A binder at this site on ribosomal-protein-S18p-alanine acetyltransferase from Hyphomicrobiales faces a mixed surface, where methionines, leucines and aromatic rings lie among charged side chains and open stretches of backbone. The chemical problem is to cover the nonpolar groups without leaving their polar neighbours cut off from water and short of partners.

The target sequence is: MIFDRLWRPPSDAHVIPLRPDHARAMAALHAEAFARPWSAADLEAMTIDPMIVGDGLFLGRDRQPSGFALSRAVLDEAEILTVVIARRHHGKGFGKTLLAAHLGRVMARGVTDIFLEVEEGNRPAIALYEAFDFLHTGRRESYYVKTDGRRVAAQLMRRSSS

The starting design is a 68-residue minibinder with three helices and a C-terminal tail: VEEFVRLLKDFVALLRKLGFNDFADQLAALLKRDADPSEDQEAVKSEIKNVVADWYVVKYGPGKGSRQ

Co-folded model of the target and the binder:
């Protein structure tokens, strides 16, 4: 009885707007994904920033996100600042689930042009963005992520709707 | 249109709370110009987008490299 009513399948993923009380979980996810993560304080500030659209991916009854997306939006344009899925949940389509909902919310703000920068060697992220009609628009050769001192090129991508 | 004005006013208030008064002053002045029908609306809105984008570079770092 109780398990039947309260239990949800592990594939029950849903997307909810981020709140300040999600910032510590976001910081942990960001630190797992990046050598120079944003702090919990920075991420908390982003959840209350009027120019930020923030969405979290939640599994089952989890009260904290297993992934999140942040974009800055102003007038008709937005930039995707980050998309993160917990490493243990990669390869299960959750990035697609999160990005679909997030882009819907971004476009609901009146945004028609969305752009981003992504590390050139990050094939899963590039494939994800291509599936949502992002096109390559340029390359920043001298872009640098100080993870191990190596130079890292960035691919510039853009999605336009009309 | 009214929604973006409300969001920008809230953003200006946030910038002042955080101590970024130069950016806040620039955006507040642009909001006044946006409300003036004699202004070049496309130019004013383009500058609004530029000032907002510049603040995110200042606050969160140059380049905003890939985070995925």
């Amino acid at each position: 009885m109780i398990f039947d009513r309260l239990w949800r399948p592990p594939s029950d993923a849903h997307v909810i707007p981020l709140r300040p009380d999600h910032a510590r979980a976001m910081a942990a996810l960001h630190a797992e994904a990046f050598a120079r993560p944003w702090s919990a304080a920075d991420l908390e500030a982003m959840t209350i920033d009027p120019m930020i659209v923030g969405d979290g991916l939640f599994l089952g009854r989890d009260r904290q996100p297993s992934g999140f997306a942040l974009s800055r939006a102003v007038l008709d344009e937005a930039e995707i600042l980050t998309v993160v899925i917990a490493r243990r949940h990669h390869g299960k389509g959750f990035g697609k689930t999160l990005l679909a909902a997030h882009l819907g919310r971004v476009m609901a703000r009146g945004v028609t042009d969305i752009f981003l920068e992504v590390e050139e060697g990050n094939r899963p992220a590039i494939a994800l963005y291509e599936a949502f009609d992002f096109l390559h628009t340029g390359r920043r050769e001298s872009y640098y992520v100080k993870t191990d001192g190596r130079r890292v090129a960035a691919q510039l991508m853009r999605r336009s709707s009309s | 249109v009214e929604e973006f004005v409300r969001l920008l006013k809230d953003f200006v208030a946030l910038l002042r709370k955080l101590g970024f008064n130069d950016f806040a002053d620039q955006l507040a002045a642009l909001l006044k110009r946006d409300a003036d029908p004699s202004e070049d609306q496309e130019a004013v809105k383009s500058e609004i987008k530029n000032v907002v984008a510049d603040w995110y570079v200042v606050k969160y770092g140059p380049g905003k490299g890939s985070r995925q």

All structures and effects on binding are computational judgments drawn from a predicted interface, and none is measured. Each step makes one or more swaps in the parent, the best binder up to that point.

Step 1 pairs F11Y with L14A in helix 1. Binder F11 rests against target loop residues D49, P50 and M51, and binder L14 against D49. The takeaway is that predicted binding deteriorates sharply, so the starting design remains the parent. The variant cannot be placed reliably on the target. An awkwardly buried hydroxyl, lost leucine packing or both could be responsible.

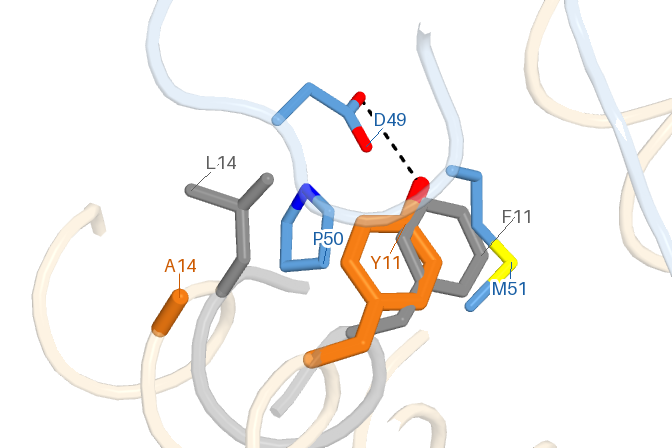
F11Y and L14A beside target D49, P50 and M51, with old side chains in gray, new ones in orange and target residues in blue. These views use one predicted model apiece and draw its polar contacts as dashes; some don't hold up in repeat predictions, and the text doesn't count them.

Step 2 makes L8D at a helix 1 leucine that only grazes target M51. There is reason to expect much weaker binding, and the swap is set aside. No dependable binding arrangement emerges. So light a contact hardly explains the loss, but the leucine may support the binder's own helical packing, where a charge would be costly.

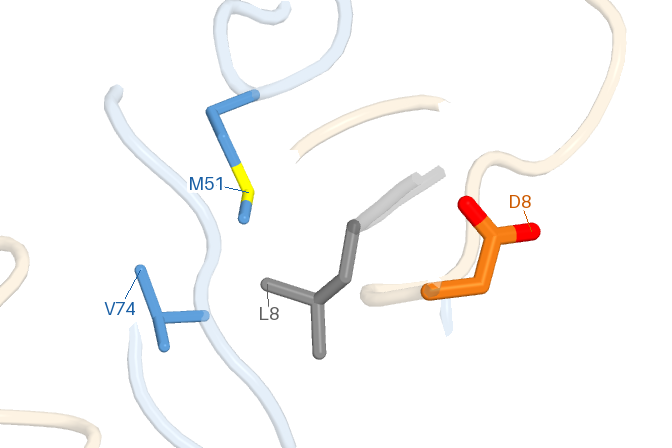
L8D with target M51 and V74.

Step 3 combines L7W and L8F. Binder L7 brushes target P50, M51 and R109, while its neighbour L8 just reaches M51. The variant is predicted to be strongly affinity-lowering and is not kept. Its position on the target is uncertain. Two larger rings may crowd this part of helix 1, although their effects cannot be separated.

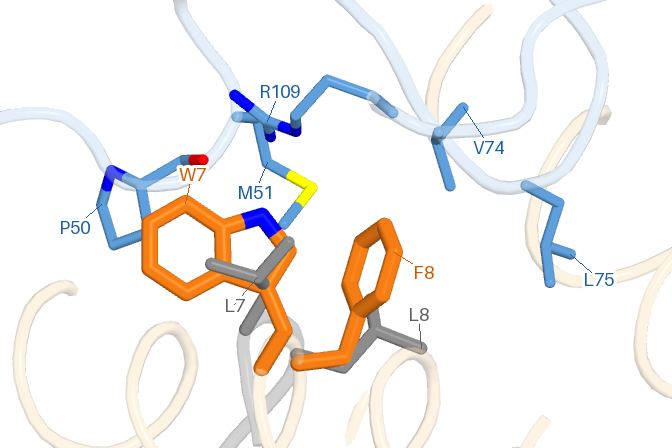
L7W and L8F laid onto the parent's pose, with target P50, M51, V74, L75 and R109.

Step 4 introduces D34L in helix 2, where the aspartate has no lasting contact with the target. The prediction flags an affinity gain, and this variant becomes the parent. The leucine makes no steady contact either. Elsewhere, binder F4 picks up target M51 and V74, and binder L7 settles against target R109, while binder K49 and Y56 lose target V74 and M51, respectively. The benefit is presumably indirect: leucine favors a helix more than aspartate does and may adjust how the bundle sits.

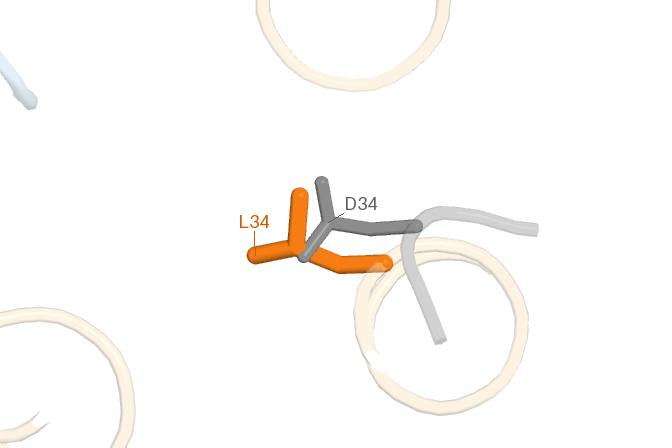
D34L, with no target residue near enough to be drawn.

Step 5 joins F11Q to the tail swap R67F. In the parent, binder F11 covers target D49, P50 and M51, and binder R67 lies against target Y144. The computed result is a steep deterioration in binding, and neither swap is retained. Binder Q11 keeps only target M51, F67 finds no stable partner, and binder F4 loses target M51 and V74. Thinner packing along helix 1 is a plausible cause, though either swap may contribute.

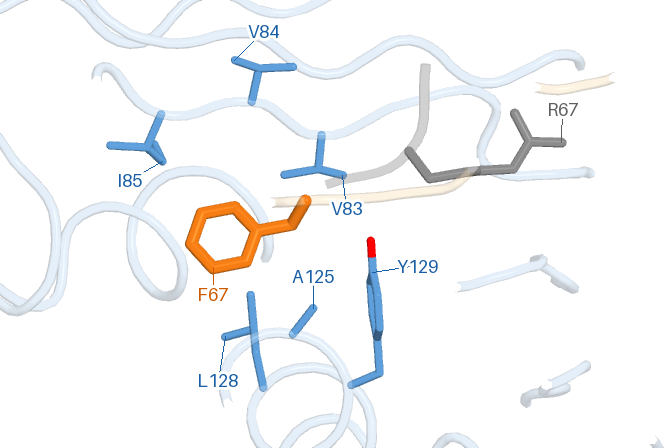
R67F in the double variant, with the parent laid onto the new pose, near target V83, I85, L128 and Y129.

Step 6 makes F11I alone, replacing the same ring over target D49, P50 and M51. Binding is expected to be far weaker, so the parent stands. The modelled complex is too uncertain to assign contacts. Hydrophobicity alone appears insufficient here, perhaps because a short, branched side chain cannot span the target loop as a flat ring does.

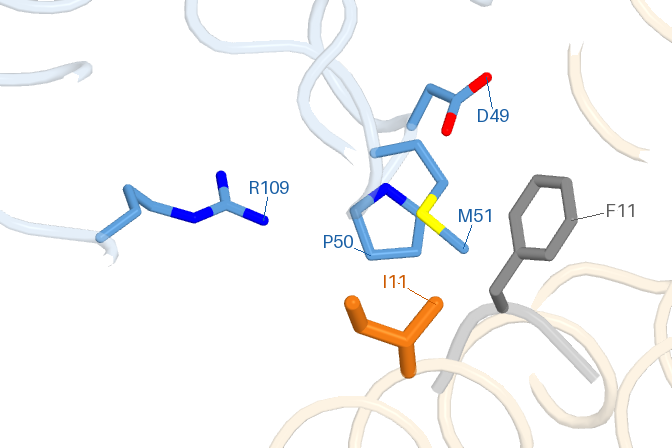
F11I with target D49, P50, M51 and R109.

Step 7 makes Y56F in helix 3. The tyrosine hydrogen-bonds to target D49 and leans on target I52 and R72. This variant is classed as sharply lowering predicted affinity and is dropped. The phenylalanine meets target M46, R72 and L81, while binder K49 and V52 gain target V74 and M51, respectively. Since only a hydroxyl is removed, the bond to D49 probably anchors the ring in a way that other packing cannot replace.

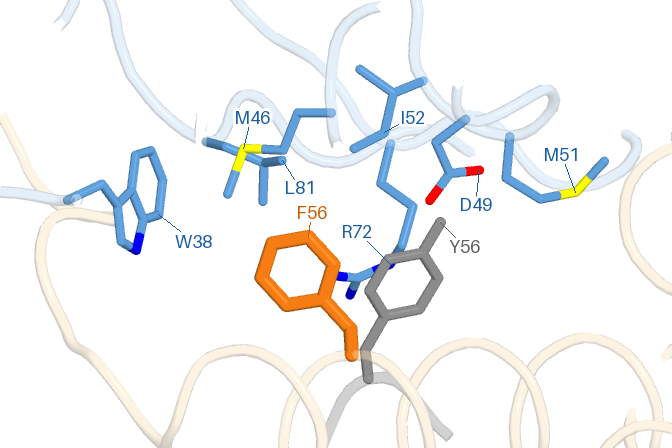
Y56F among target M46, D49, I52, R72 and L81.

Step 8 takes R67F by itself, replacing the tail arginine that touches target Y144. It is flagged for a predicted affinity loss and is not carried forward. The binder shifts, and F67 lodges among target V83, I85, G95, A125 and L128, its backbone bonding to target N122. Binder K64 also bonds to the backbone of target R36. These new contacts apparently do not repay the loss of arginine or the rearrangement. The loss is milder than in step 5, suggesting that F11Q adds a penalty there.

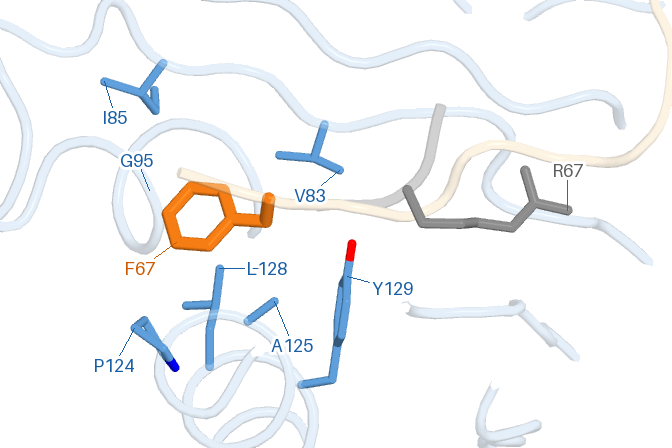
R67F, with the parent laid onto the new pose, near target V83, I85, G95, A125 and L128.

Step 9 makes L14I, at a leucine that in this parent only skims target I48, D49 and P50. The upshot is that modelled binding deteriorates, leaving the parent in place. The isoleucine sits against target P50. The contacts offer little explanation, although branching next to the backbone may suit helix 1 less well.

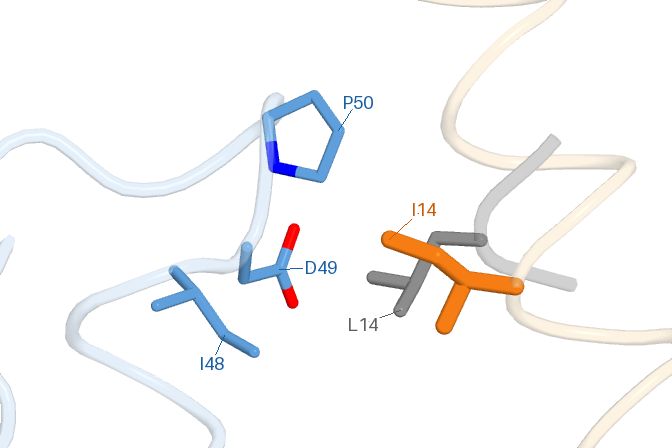
L14I with target I48, D49 and P50.

Step 10 combines K45Y and Y56D in helix 3. Binder K45 lies along target L75, and binder Y56 bonds to target D49 while touching I52 and R72. There is reason to expect much weaker binding, and both swaps are discarded. No credible placement is found. Aspartate would remove the ring and bring a like charge toward target D49, which fits step 7, but the share due to K45Y is unknown.

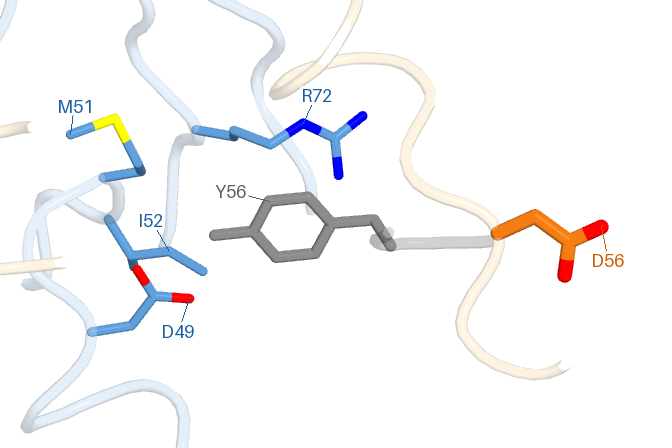
Y56D in the double variant, laid onto the parent's pose, with target D49, M51, I52 and R72.

Step 11 introduces Y60V, one turn further along helix 3, where the tyrosine rests on D42 and M46 of a target helix. The swap is computed to be strongly affinity-lowering, and the parent is unchanged. The variant lacks a well-defined bound position. Valine is probably too short to reach the methionine, and it is also a poor helix former.

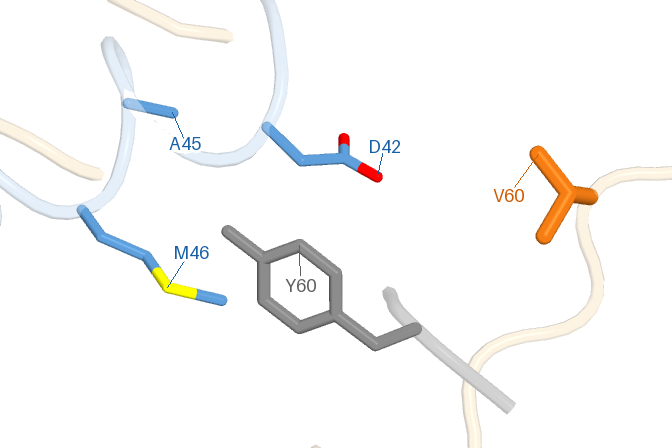
Y60V laid onto the parent's pose, with target D42, A45 and M46.

Step 12 makes F4Q in helix 1, replacing a ring that contacts target M51, V74 and L75. The calculation flags an affinity gain, and the new parent carries F4Q with D34L. The binder repositions, with Q4 still against target L75 and now hydrogen-bonded to the backbone of target L75, R109 and G110. Binder L8 also reaches target L75. The amide likely satisfies backbone groups that a phenyl ring cannot, while leucine supplies nonpolar cover.

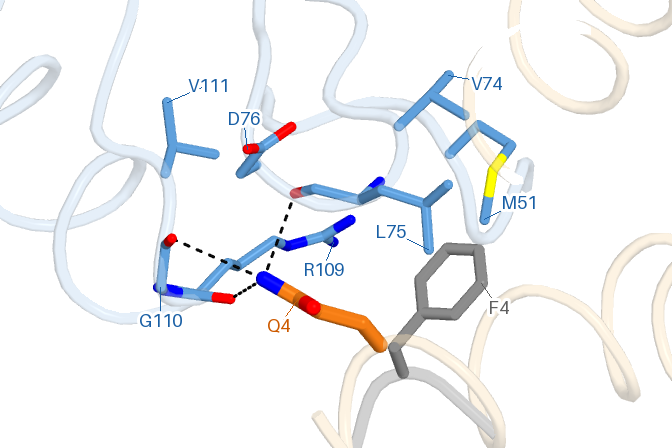
F4Q with target M51, V74, L75, R109 and G110.

Step 13 makes S66K in the tail, where serine bonds to the backbone of target I80 and touches target L116. The takeaway is that predicted binding holds about steady, so the parent keeps serine. The lysine lies against target L81 instead. Packing by its long chain may roughly offset the lost hydrogen bond.

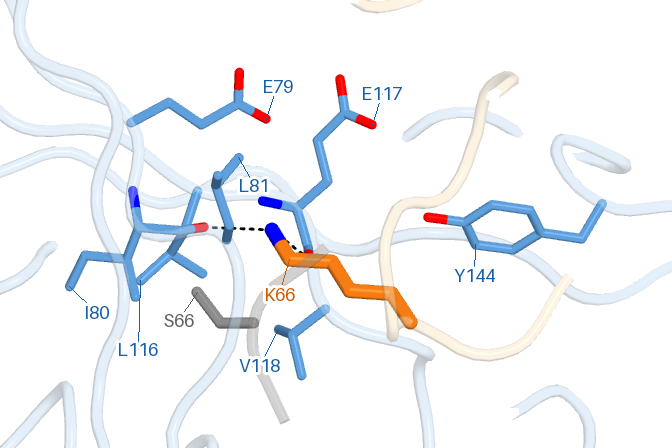
S66K, with the parent laid onto the new pose, near target E79, I80, L81 and L116.

Step 14 pairs V1N at the N terminus with K64F in the tail. Binder V1 has no persistent target contact, and binder K64 rests on target W38. The pair is expected to strengthen binding, and both swaps pass into the parent. N1 bonds to the backbone of target R109, and F64 nestles among target W38, M46 and L81. Binder S66 gains hydrogen bonds to target E79, and binder R67 gains target W38. The polar link, the fuller nonpolar packing or both may account for the gain.

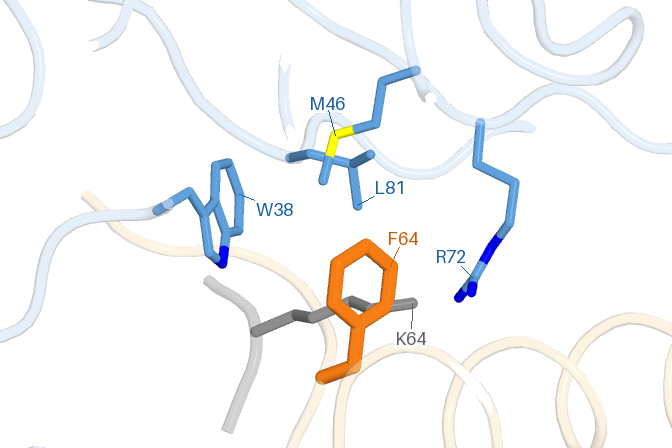
K64F with target W38, M46, R72 and L81.

Step 15 introduces G63S at a tail glycine in glancing contact with target Y143. The variant is predicted to be roughly affinity-preserving and does not displace the parent. Serine has no consistent target partner, suggesting that the loop accepts a small side chain here without profiting from it.

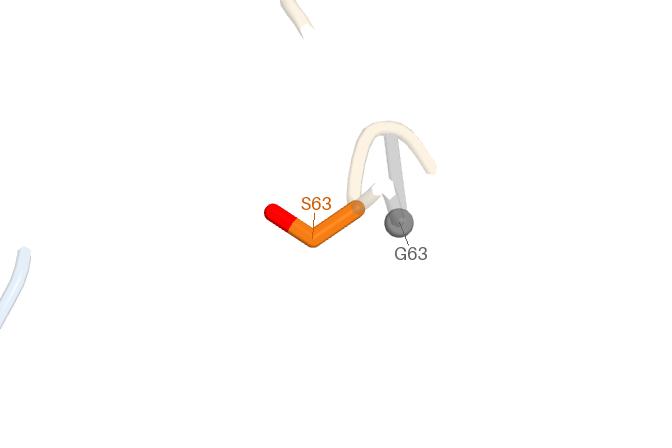
G63S, with no target residue close enough to show.

Step 16 makes I48Y in helix 3, where isoleucine abuts target L75. The flag here is a predicted affinity loss, and the parent is retained. Tyrosine touches both V74 and L75 of the target, and binder Q68 gains target T82. However, binder N1 and Q4 lose their bonds to the backbone of target R109 and G110, respectively, and binder L8 leaves target L75. The bulkier ring may push helix 1 out of position.

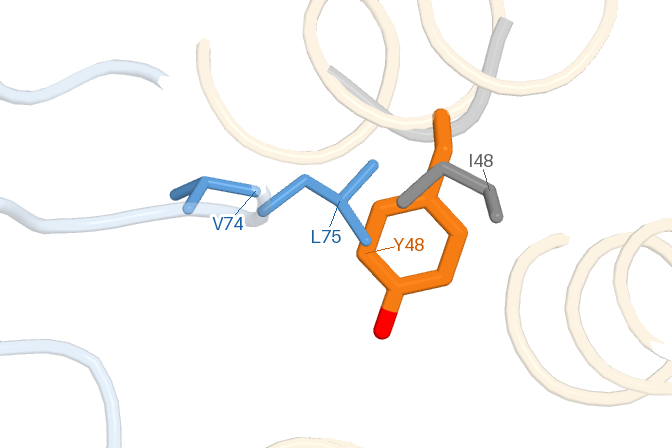
I48Y with target V74 and L75.

The best design overall comes from step 14 and carries V1N, F4Q, D34L and K64F. Its interface is modelled with confidence, and its predicted binding is far better than that of the start.

Its sequence is: NEEQVRLLKDFVALLRKLGFNDFADQLAALLKRLADPSEDQEAVKSEIKNVVADWYVVKYGPGFGSRQ

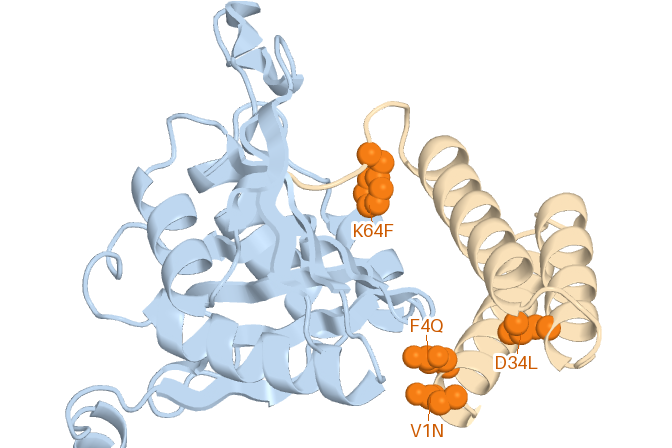
The whole final complex, with the target in pale blue, the binder in pale orange and side chains that differ from the start as orange spheres.

Against this target, the predictions favor an interface shared among helix 1, helix 3 and the tail. In helix 1, they favor phenylalanine at position 11 over target D49, P50 and M51, leucines at 7, 8 and 14, and glutamine at 4 to pair with the target backbone. In helix 3, position 56 calls for a tyrosine that can bond to target D49, and position 60 for a large ring against target D42 and M46. Binder K45, I48 and V52 cover target V74 and L75, while binder K49 forms salt bridges with target D76 and E77.

In the tail, phenylalanine at 64 against target W38, M46 and L81 is favored jointly with asparagine at the binder's N terminus. Arginine is preferred to phenylalanine at 67, and binder residues 66 to 68 hydrogen-bond along the target's strands. Positions 63 and 66 tolerate the swaps tried, and leucine is preferred to aspartate at 34, away from the interface. The predictions argue against a negative charge at 8, isoleucine at 11 or 14, loss of the hydroxyl at 56, a short branched residue at 60 and a bulky ring at 48, where added local packing comes with lost hydrogen bonds nearby.